An arginine stands on one of the target's helices, a turn away from a glutamate and right beside a histidine, so an antibody arriving here meets both kinds of charge at once. Our target is NADH dehydrogenase [ubiquinone] 1 beta subcomplex subunit 7, from Harpegnathos saltator.

Here is its sequence: MLVSEEDMIAAKIPLNKRDFCAHKYMDLLECQRHHYPFMLKCAHEKHEYHHCLADDAVLRLKEYERERRLLERKKRIQATAA

And here is the antibody Fv we start from: VH: EVQLVESGGGLVQPGGSLRLSCAASEFNVEYSYMSWVRQAPGKGLEWVSVITSQGRTYYADSVKGRFTISRDNSKNTLYLQMNSLRAEDTGVYYCARRLLFRFDYWGQGTLVTVSS VL: DIQMTQSPSSLSASVGDRVTITCQASQDVRYLLNWYQQKPGKAPKLLIFDATTLHTGVPSRFSASGSGTDFTFTISSLQPEDIATYYCHQSQDYPETFGQGTRLEIK

A model of the two together, with the target as the first chain:
């Protein structure tokens, strides 16, 4: 986590936004509040936030698949030792 | 706890230069908005500059062209390079973290005195 | 640039009094208005942000209201430790600006 839970609470970040990409969400909020009501000026920050979400989702999928394969290997090793 | 420690203040003659430093702990300067705010003796607070998390910089008109805000993310440190100093630049300079449009943590300040 | 005007510039009050400070912006700052306390020889300290929201750890005797251009800061029952100068701060536009400050003293 690049932003602490204390800082997310202090910033009043919604619970569903308190994830690994919270720092990019906060950058987006800064831009949107700064440029209100002309939100189109924040296309870069919006792209960066969604890119972070996509990267995090891919990383978590890779970690899930790695853990699944390691567990299956452990089961095969235990079965052949019997 | 978040801590901000300024250094580099001192006595300088008009036209001189100083570089202020602000060492930060317990958060990443890289992902934060950081500001300098100053206060002349016996006077109120004056916003000086901000550097955004993306590295964009903004300045008060009174310092534009003379002061440069920067950071070194590897040292987690904020800087203010002050050139062409004037007597009206005299004051205490505070480093502050800007968390979504407010200054939630402030350093103790460093005194800059510009006099002949 | 947005100018912030505080009233009064100074005031004296007794312990237990209700204290009210006002802040007026020259342009609409919506809710992007903050209040700070500065004790002599110390750095400012955040009390209230986004016009009305109490910062973590700030006593409940402090409150604030307003939006747009007219803002009010209140201490419901003044305590001896509240001797300080109080500043409003708009963060709507760069350059960000502070009010001139209100010096609060105990009678």
């Amino acid at each position: 986590m690049l932003v602490s839970e204390e800082d997310m609470i202090a910033a009043k970040i919604p619970l569903n936004k308190r994830d690994f990409c919270a720092h990019k969400y906060m950058d987006l909020l800064e831009c949107q509040r700064h440029h209100y009501p002309f939100m189109l000026k924040c296309a870069h920050e919006k792209h960066e936030y969604h890119h972070c979400l996509a990267d995090d989702a891919v990383l978590r999928l890779k970690e899930y698949e790695r853990e699944r394969r390691l567990l299956e290997r452990k089961k095969r090793i235990q079965a052949t030792a019997a | 706890e978040v801590q901000l420690v300024e250094s580099g203040g001192g006595l300088v003659q008009p036209g001189g230069s100083l570089r202020l430093s602000c060492a930060a702990s317990e958060f990443n300067v890289e992902y934060s908005y950081m500001s300098w705010v100053r206060q002349a003796p016996g006077k109120g607070l004056e916003w000086v500059s901000v550097i955004t998390s993306q590295g964009r910089t903004y300045y008060a008109d009174s310092v534009k062209g003379r002061f440069t805000i920067s950071r070194d993310n590897s040292k987690n440190t904020l800087y203010l390079q002050m050139n062409s100093l004037r007597a009206e630049d005299t004051g205490v300079y505070y480093c502050a973290r800007r968390l979504l449009f407010r200054f939630d943590y402030w350093g103790q300040g460093t005194l800059v005195t510009v006099s002949s | 640039d947005i100018q912030m005007t505080q009233s009064p510039s100074s005031l004296s009050a007794s312990v237990g009094d209700r204290v009210t400070i006002t802040c007026q912006a020259s342009q609409d700052v919506r809710y992007l208005l903050n209040w700070y306390q500065q004790k002599p020889g110390k750095a400012p300290k955040l009390l209230i942000f986004d016009a009305t929201t109490l910062h973590t750890g700030v006593p409940s005797r402090f409150s604030a209201s307003g939006s747009g251009t007219d803002f009010t800061f209140t201490i419901s029952s003044l305590q001896p430790e509240d001797i300080a100068t109080y500043y409003c701060h708009q963060s709507q536009d760069y350059p960000e600006t502070f009010g001139q400050g209100t010096r609060l003293e105990i009678k």

Every structure and binding outcome here is a computed prediction, and none is measured in an assay. Numbering runs sequentially along each chain rather than by an antibody scheme. Each variant is built on the best design so far, which we call the parent.

## Heavy-chain Leu99Arg

We begin in CDR-H3, where Leu99Arg replaces a heavy-chain leucine resting on target Ala10 and Ala11. The model predicts impaired binding, so we keep the parent. The variant cannot be placed reliably, but two alanine methyl groups probably offer little to a long, charged side chain.

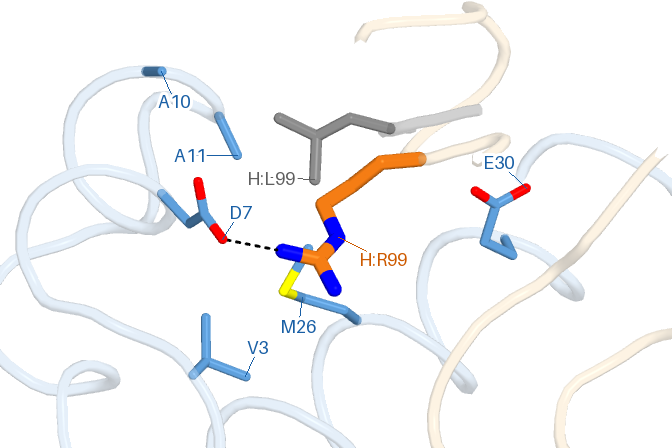
Heavy-chain Leu99Arg near target Ala10 and Ala11, with the old side chain gray, the new one orange and target residues blue. Throughout, dashed lines are the polar contacts of just the one model drawn; the text goes by what most predictions agree on, which may be fewer bonds.

## Heavy-chain Leu100Phe

Next door, heavy-chain Leu100 touches target Ala11, Met26, Leu29 and Glu30, and its backbone hydrogen-bonds to that glutamate. If we make Leu100Phe, predicted binding roughly matches the parent's, and we keep leucine. The ring also reaches target Ile13 and Arg33, but other contacts go, including the salt bridge from light-chain Asp50 to that arginine. Gains and losses may cancel.

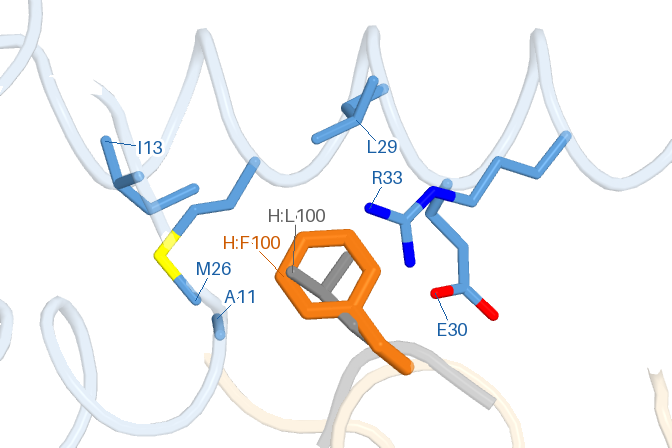
Heavy-chain Leu100Phe among target Ile13, Met26, Leu29 and Arg33.

## Heavy-chain Arg98Gly/light-chain Thr53Ser

Heavy-chain Arg98 forms a salt bridge with target Glu30, while light-chain Thr53, in CDR-L2, leans on target Lys12. In the Arg98Gly/Thr53Ser variant, predicted recognition is poorer than in the parent. No dependable pose emerges. Losing the charge pair and loosening CDR-H3 with glycine is a plausible cause, though we cannot separate the mutations.

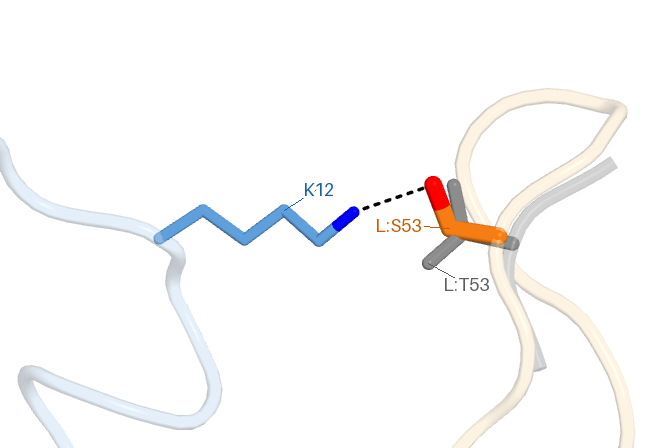
Light-chain Thr53Ser beside target Lys12.

## Heavy-chain Leu99Tyr/light-chain Tyr31Lys

Leu99Tyr/Tyr31Lys changes the heavy-chain leucine on the target's alanine pair and a CDR-L1 tyrosine that only grazes target Arg33. The computed result is weaker binding, and the parent stays. The new contacts are uncertain. Tyrosine may be too bulky for the alanines, or the target arginine may repel the lysine.

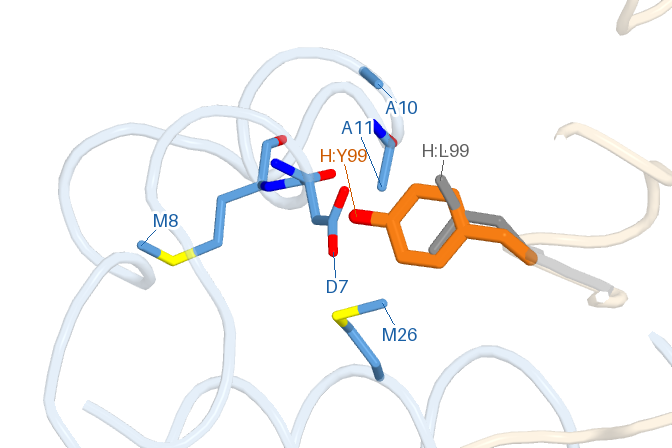
Heavy-chain Leu99Tyr, overlaid on the parent's pose, near target Ala10, Ala11 and Met26.

## Heavy-chain Leu100Ile

Now back to heavy-chain Leu100, lying against target Ala11, Met26, Leu29 and Glu30. If we move its branch point with Leu100Ile, the variant is expected to bind about as well as the parent, which we retain. Isoleucine keeps the backbone hydrogen bond and trades target Leu29 for Arg33. This patch seems to accept several hydrophobic shapes.

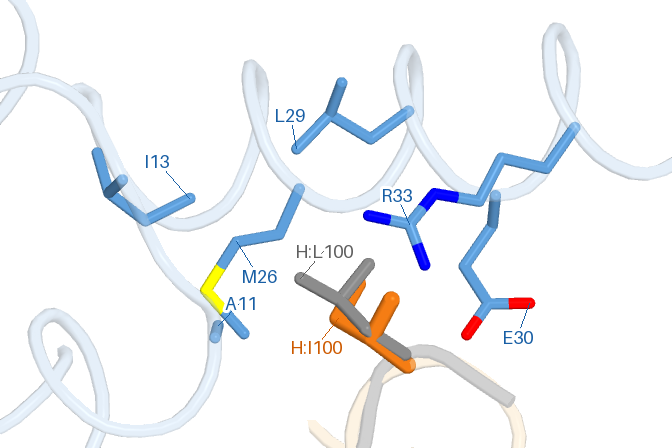
Heavy-chain Leu100Ile among target Ala11, Met26, Glu30 and Arg33.

## Light-chain Leu32Phe

Over in CDR-L1, light-chain Leu32 hardly reaches target Arg33. With Leu32Phe, modelled recognition improves, and this becomes our parent. The ring lies against the arginine, probably helped by the attraction between an aromatic face and a positive charge.

Nearby, light-chain Arg30 leaves target Tyr36 and hydrogen-bonds to the backbone of target His34. Heavy-chain Leu99 loses target Ala11, and heavy-chain Leu100 loses its backbone hydrogen bond.

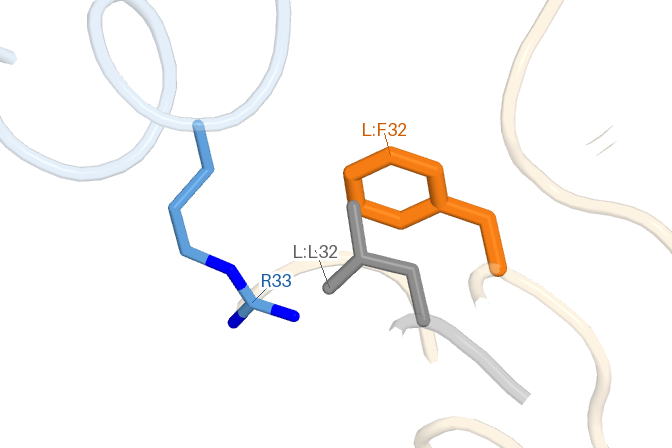
Light-chain Leu32Phe beside target Arg33.

## Light-chain Arg30Ser

What about that bond to the backbone of target His34? Light-chain Arg30Ser shortens the side chain making it. The model returns greatly impaired binding, so arginine stays. We get no trustworthy pose, but serine is presumably too short to span the gap.

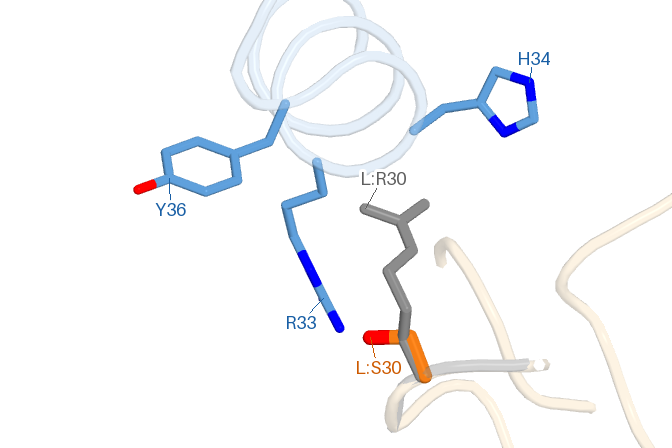
Light-chain Arg30Ser, overlaid on the parent's pose, near target Arg33, His34 and Tyr36.

## Heavy-chain Leu100Phe/light-chain Arg30Ser

Heavy-chain Leu100 now touches target Ala11, Leu29 and Glu30, while light-chain Arg30 holds the backbone of target His34. If we combine Leu100Phe/Arg30Ser, the parent remains by far the better predicted binder. The variant has no settled placement. Since the serine alone does similar damage, it is the likely cause, and the larger ring brings no rescue.

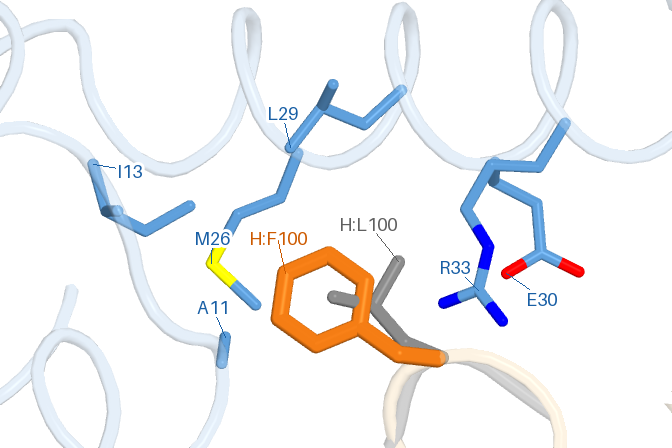
Heavy-chain Leu100Phe, overlaid on the parent's pose, near target Ala11, Leu29 and Glu30.

## Heavy-chain Arg98Lys/light-chain Phe32Leu

Heavy-chain Arg98 pairs with target Glu30, and light-chain Phe32 covers target Arg33. In the Arg98Lys/Phe32Leu variant, computed recognition is far poorer than in the parent. The geometry is unresolved, but we have removed a ring that helps on its own. Lysine may add to the cost, since it keeps the charge without arginine's flat, forked hydrogen-bonding group.

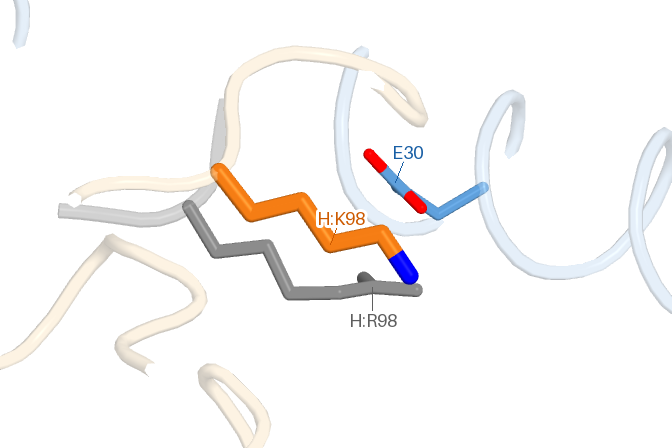
Heavy-chain Arg98Lys beside target Glu30.

## Heavy-chain Leu99Pro/light-chain Phe32Tyr

Leu99Pro/Phe32Tyr alters the heavy-chain leucine on target Ala10 and the light-chain ring on target Arg33. Predicted binding falls sharply, and we keep neither mutation. Without a reliable pose, we can only suspect that proline distorts CDR-H3 or that the added hydroxyl fits poorly.

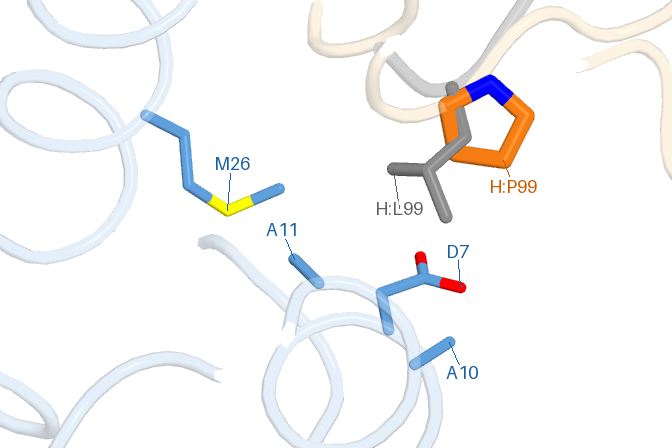
Heavy-chain Leu99Pro near target Asp7, Ala10, Ala11 and Met26.

## Heavy-chain Phe101Asn/Arg102Glu

Heavy-chain Phe101 sits against target Glu30, Arg33 and His34. Its neighbour, heavy-chain Arg102, hydrogen-bonds to the backbone of target Ala10 but lies near the like charge of target Arg33. If we make Phe101Asn/Arg102Glu, the parent is predicted to bind far better. The new contacts cannot be read with confidence. Any relief of repulsion is probably outweighed by losing the aromatic surface, the hydrogen-bond donor, or both.

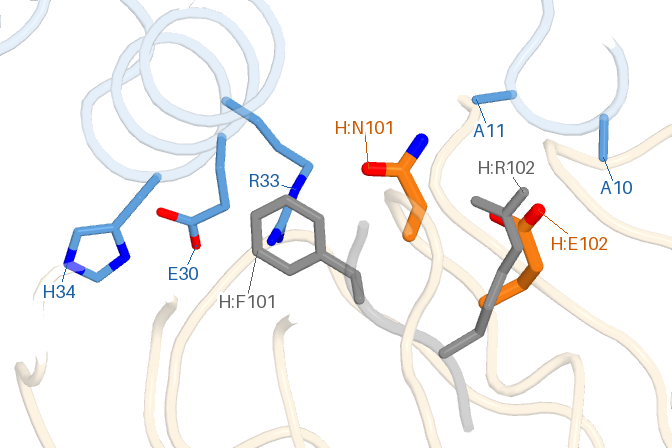
Heavy-chain Phe101Asn/Arg102Glu near target Ala10, Glu30, Arg33 and His34.

## Heavy-chain Ser32Tyr

In CDR-H1, heavy-chain Ser32 makes no lasting contact with the target. In the Ser32Tyr variant, predicted recognition improves, giving us a new parent. Tyrosine reaches target Val3 and Asp7 and hydrogen-bonds to the aspartate, apparently filling unused space.

Heavy-chain Tyr33 and Gln54 take over hydrogen bonding to target Asp27 from heavy-chain Ser53. Meanwhile, heavy-chain Asn28 lets go of target Leu2, and heavy-chain Phe101 of target His34.

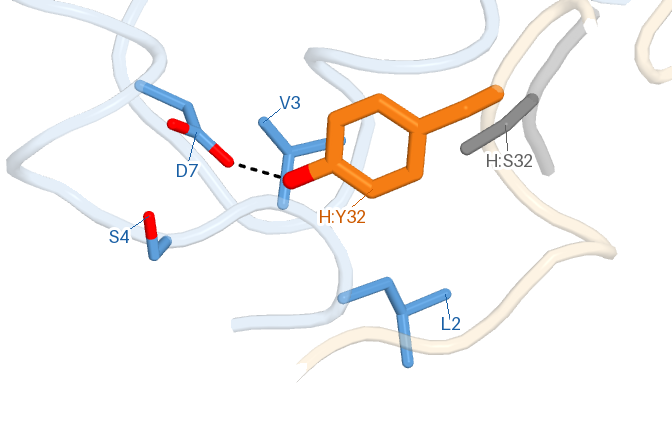
Heavy-chain Ser32Tyr near target Leu2, Val3, Ser4 and Asp7.

## Light-chain Ser91Ala

Light-chain Ser91Ala removes the hydroxyl from a CDR-L3 serine whose backbone hydrogen-bonds to target Arg33. The model reports essentially unaltered binding, so serine stays. Alanine has no persistent target contact, which suggests that this particular bond is dispensable.

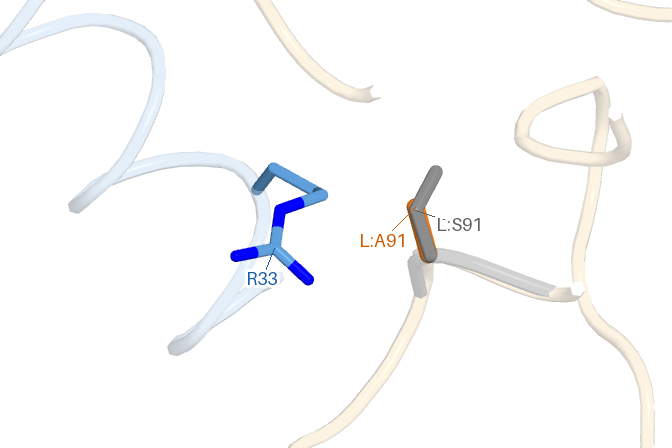
Light-chain Ser91Ala beside target Arg33.

## Heavy-chain Ser53Val/light-chain Asp93Gly

Heavy-chain Ser53, in CDR-H2, now only brushes target Asp27, and light-chain Asp93, in CDR-L3, skims target Arg33 and His34. If we make Ser53Val/Asp93Gly, the variant is predicted to outperform the parent, and we carry both mutations forward.

Valine settles against target Asp27, glycine remains marginal at target Arg33, and heavy-chain Leu99 gains target Met26. Closer packing or a more flexible light-chain loop could be responsible, and neither mutation is tested alone.

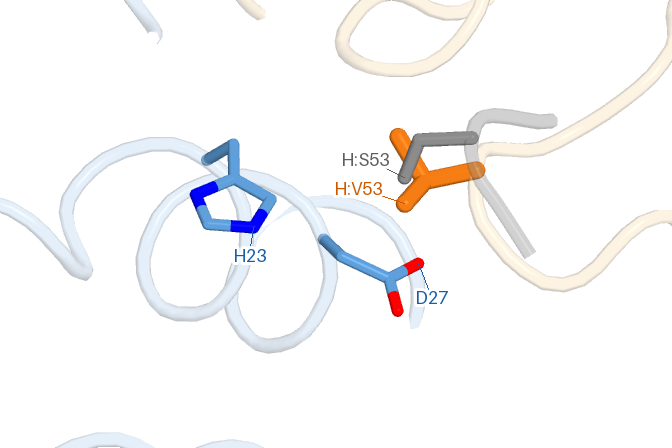
Heavy-chain Ser53Val near target His23 and Asp27.

## Heavy-chain Tyr32Ser

Heavy-chain Tyr32Ser restores serine in place of the ring that touches target Val3 and hydrogen-bonds to target Asp7. In this variant, computed recognition is poorer, and we keep tyrosine. Serine makes no stable contact, and heavy-chain Leu99 loses target Met26, although light-chain Thr53 picks up target Lys12. The comparison agrees in both directions, supporting the idea that tyrosine's reach matters.

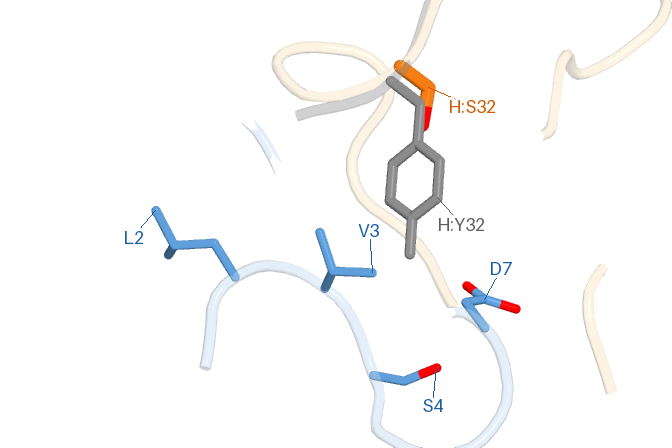
Heavy-chain Tyr32Ser near target Val3 and Asp7.

## What the target asks of a binder

Our best design carries heavy-chain Ser32Tyr/Ser53Val and light-chain Leu32Phe/Asp93Gly. It is predicted to bind far better than the starting antibody, though confidence in its interface is only moderate.

Here is its sequence: VH: EVQLVESGGGLVQPGGSLRLSCAASEFNVEYYYMSWVRQAPGKGLEWVSVITVQGRTYYADSVKGRFTISRDNSKNTLYLQMNSLRAEDTGVYYCARRLLFRFDYWGQGTLVTVSS VL: DIQMTQSPSSLSASVGDRVTITCQASQDVRYFLNWYQQKPGKAPKLLIFDATTLHTGVPSRFSASGSGTDFTFTISSLQPEDIATYYCHQSQGYPETFGQGTRLEIK

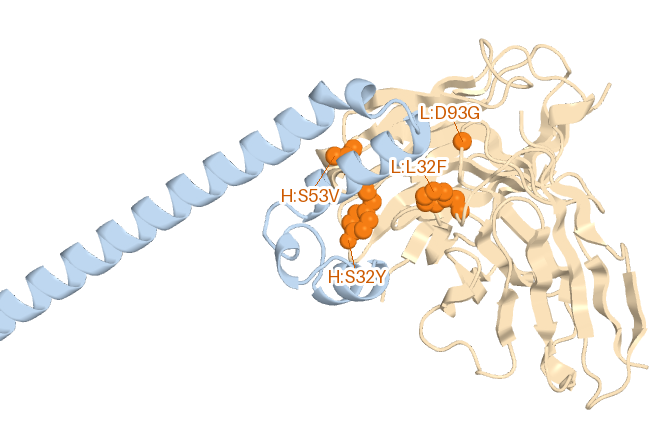
The whole final complex, with the target pale blue, the binder pale orange and side chains that differ from the start as orange spheres.

So let us return to our arginine, target Arg33. The predictions favor phenylalanine against it at light-chain position 32, and in the final model light-chain Gln92 and Tyr94 add hydrogen bonds while light-chain Glu96 adds a salt bridge. They also favor a long arginine at light-chain position 30, which ends up against target Tyr36.

Along the target's acidic residues, the favored design combines charge pairing with packing. Heavy-chain Tyr32 and Arg97 meet target Asp7, heavy-chain Tyr33, Val53 and Gln54 surround target Asp27, and heavy-chain Arg98 and Phe101 engage target Glu30. Of these, only heavy-chain Tyr32 is tested in isolation. The target's nonpolar patch of Ala10, Ala11, Met26 and Leu29 appears to want hydrophobic partners: leucine at heavy-chain position 99, and leucine, isoleucine or phenylalanine at 100.

The predictions argue most directly against arginine at heavy-chain position 99 and serine at light-chain position 30 or heavy-chain position 32. From paired mutations, they also counsel against tyrosine or proline at heavy-chain position 99, and against replacing heavy-chain Arg98, Phe101 or Arg102. What they favor overall is keeping CDR-H3 intact and adding aromatic reach where the neighbouring loops fall short of the target.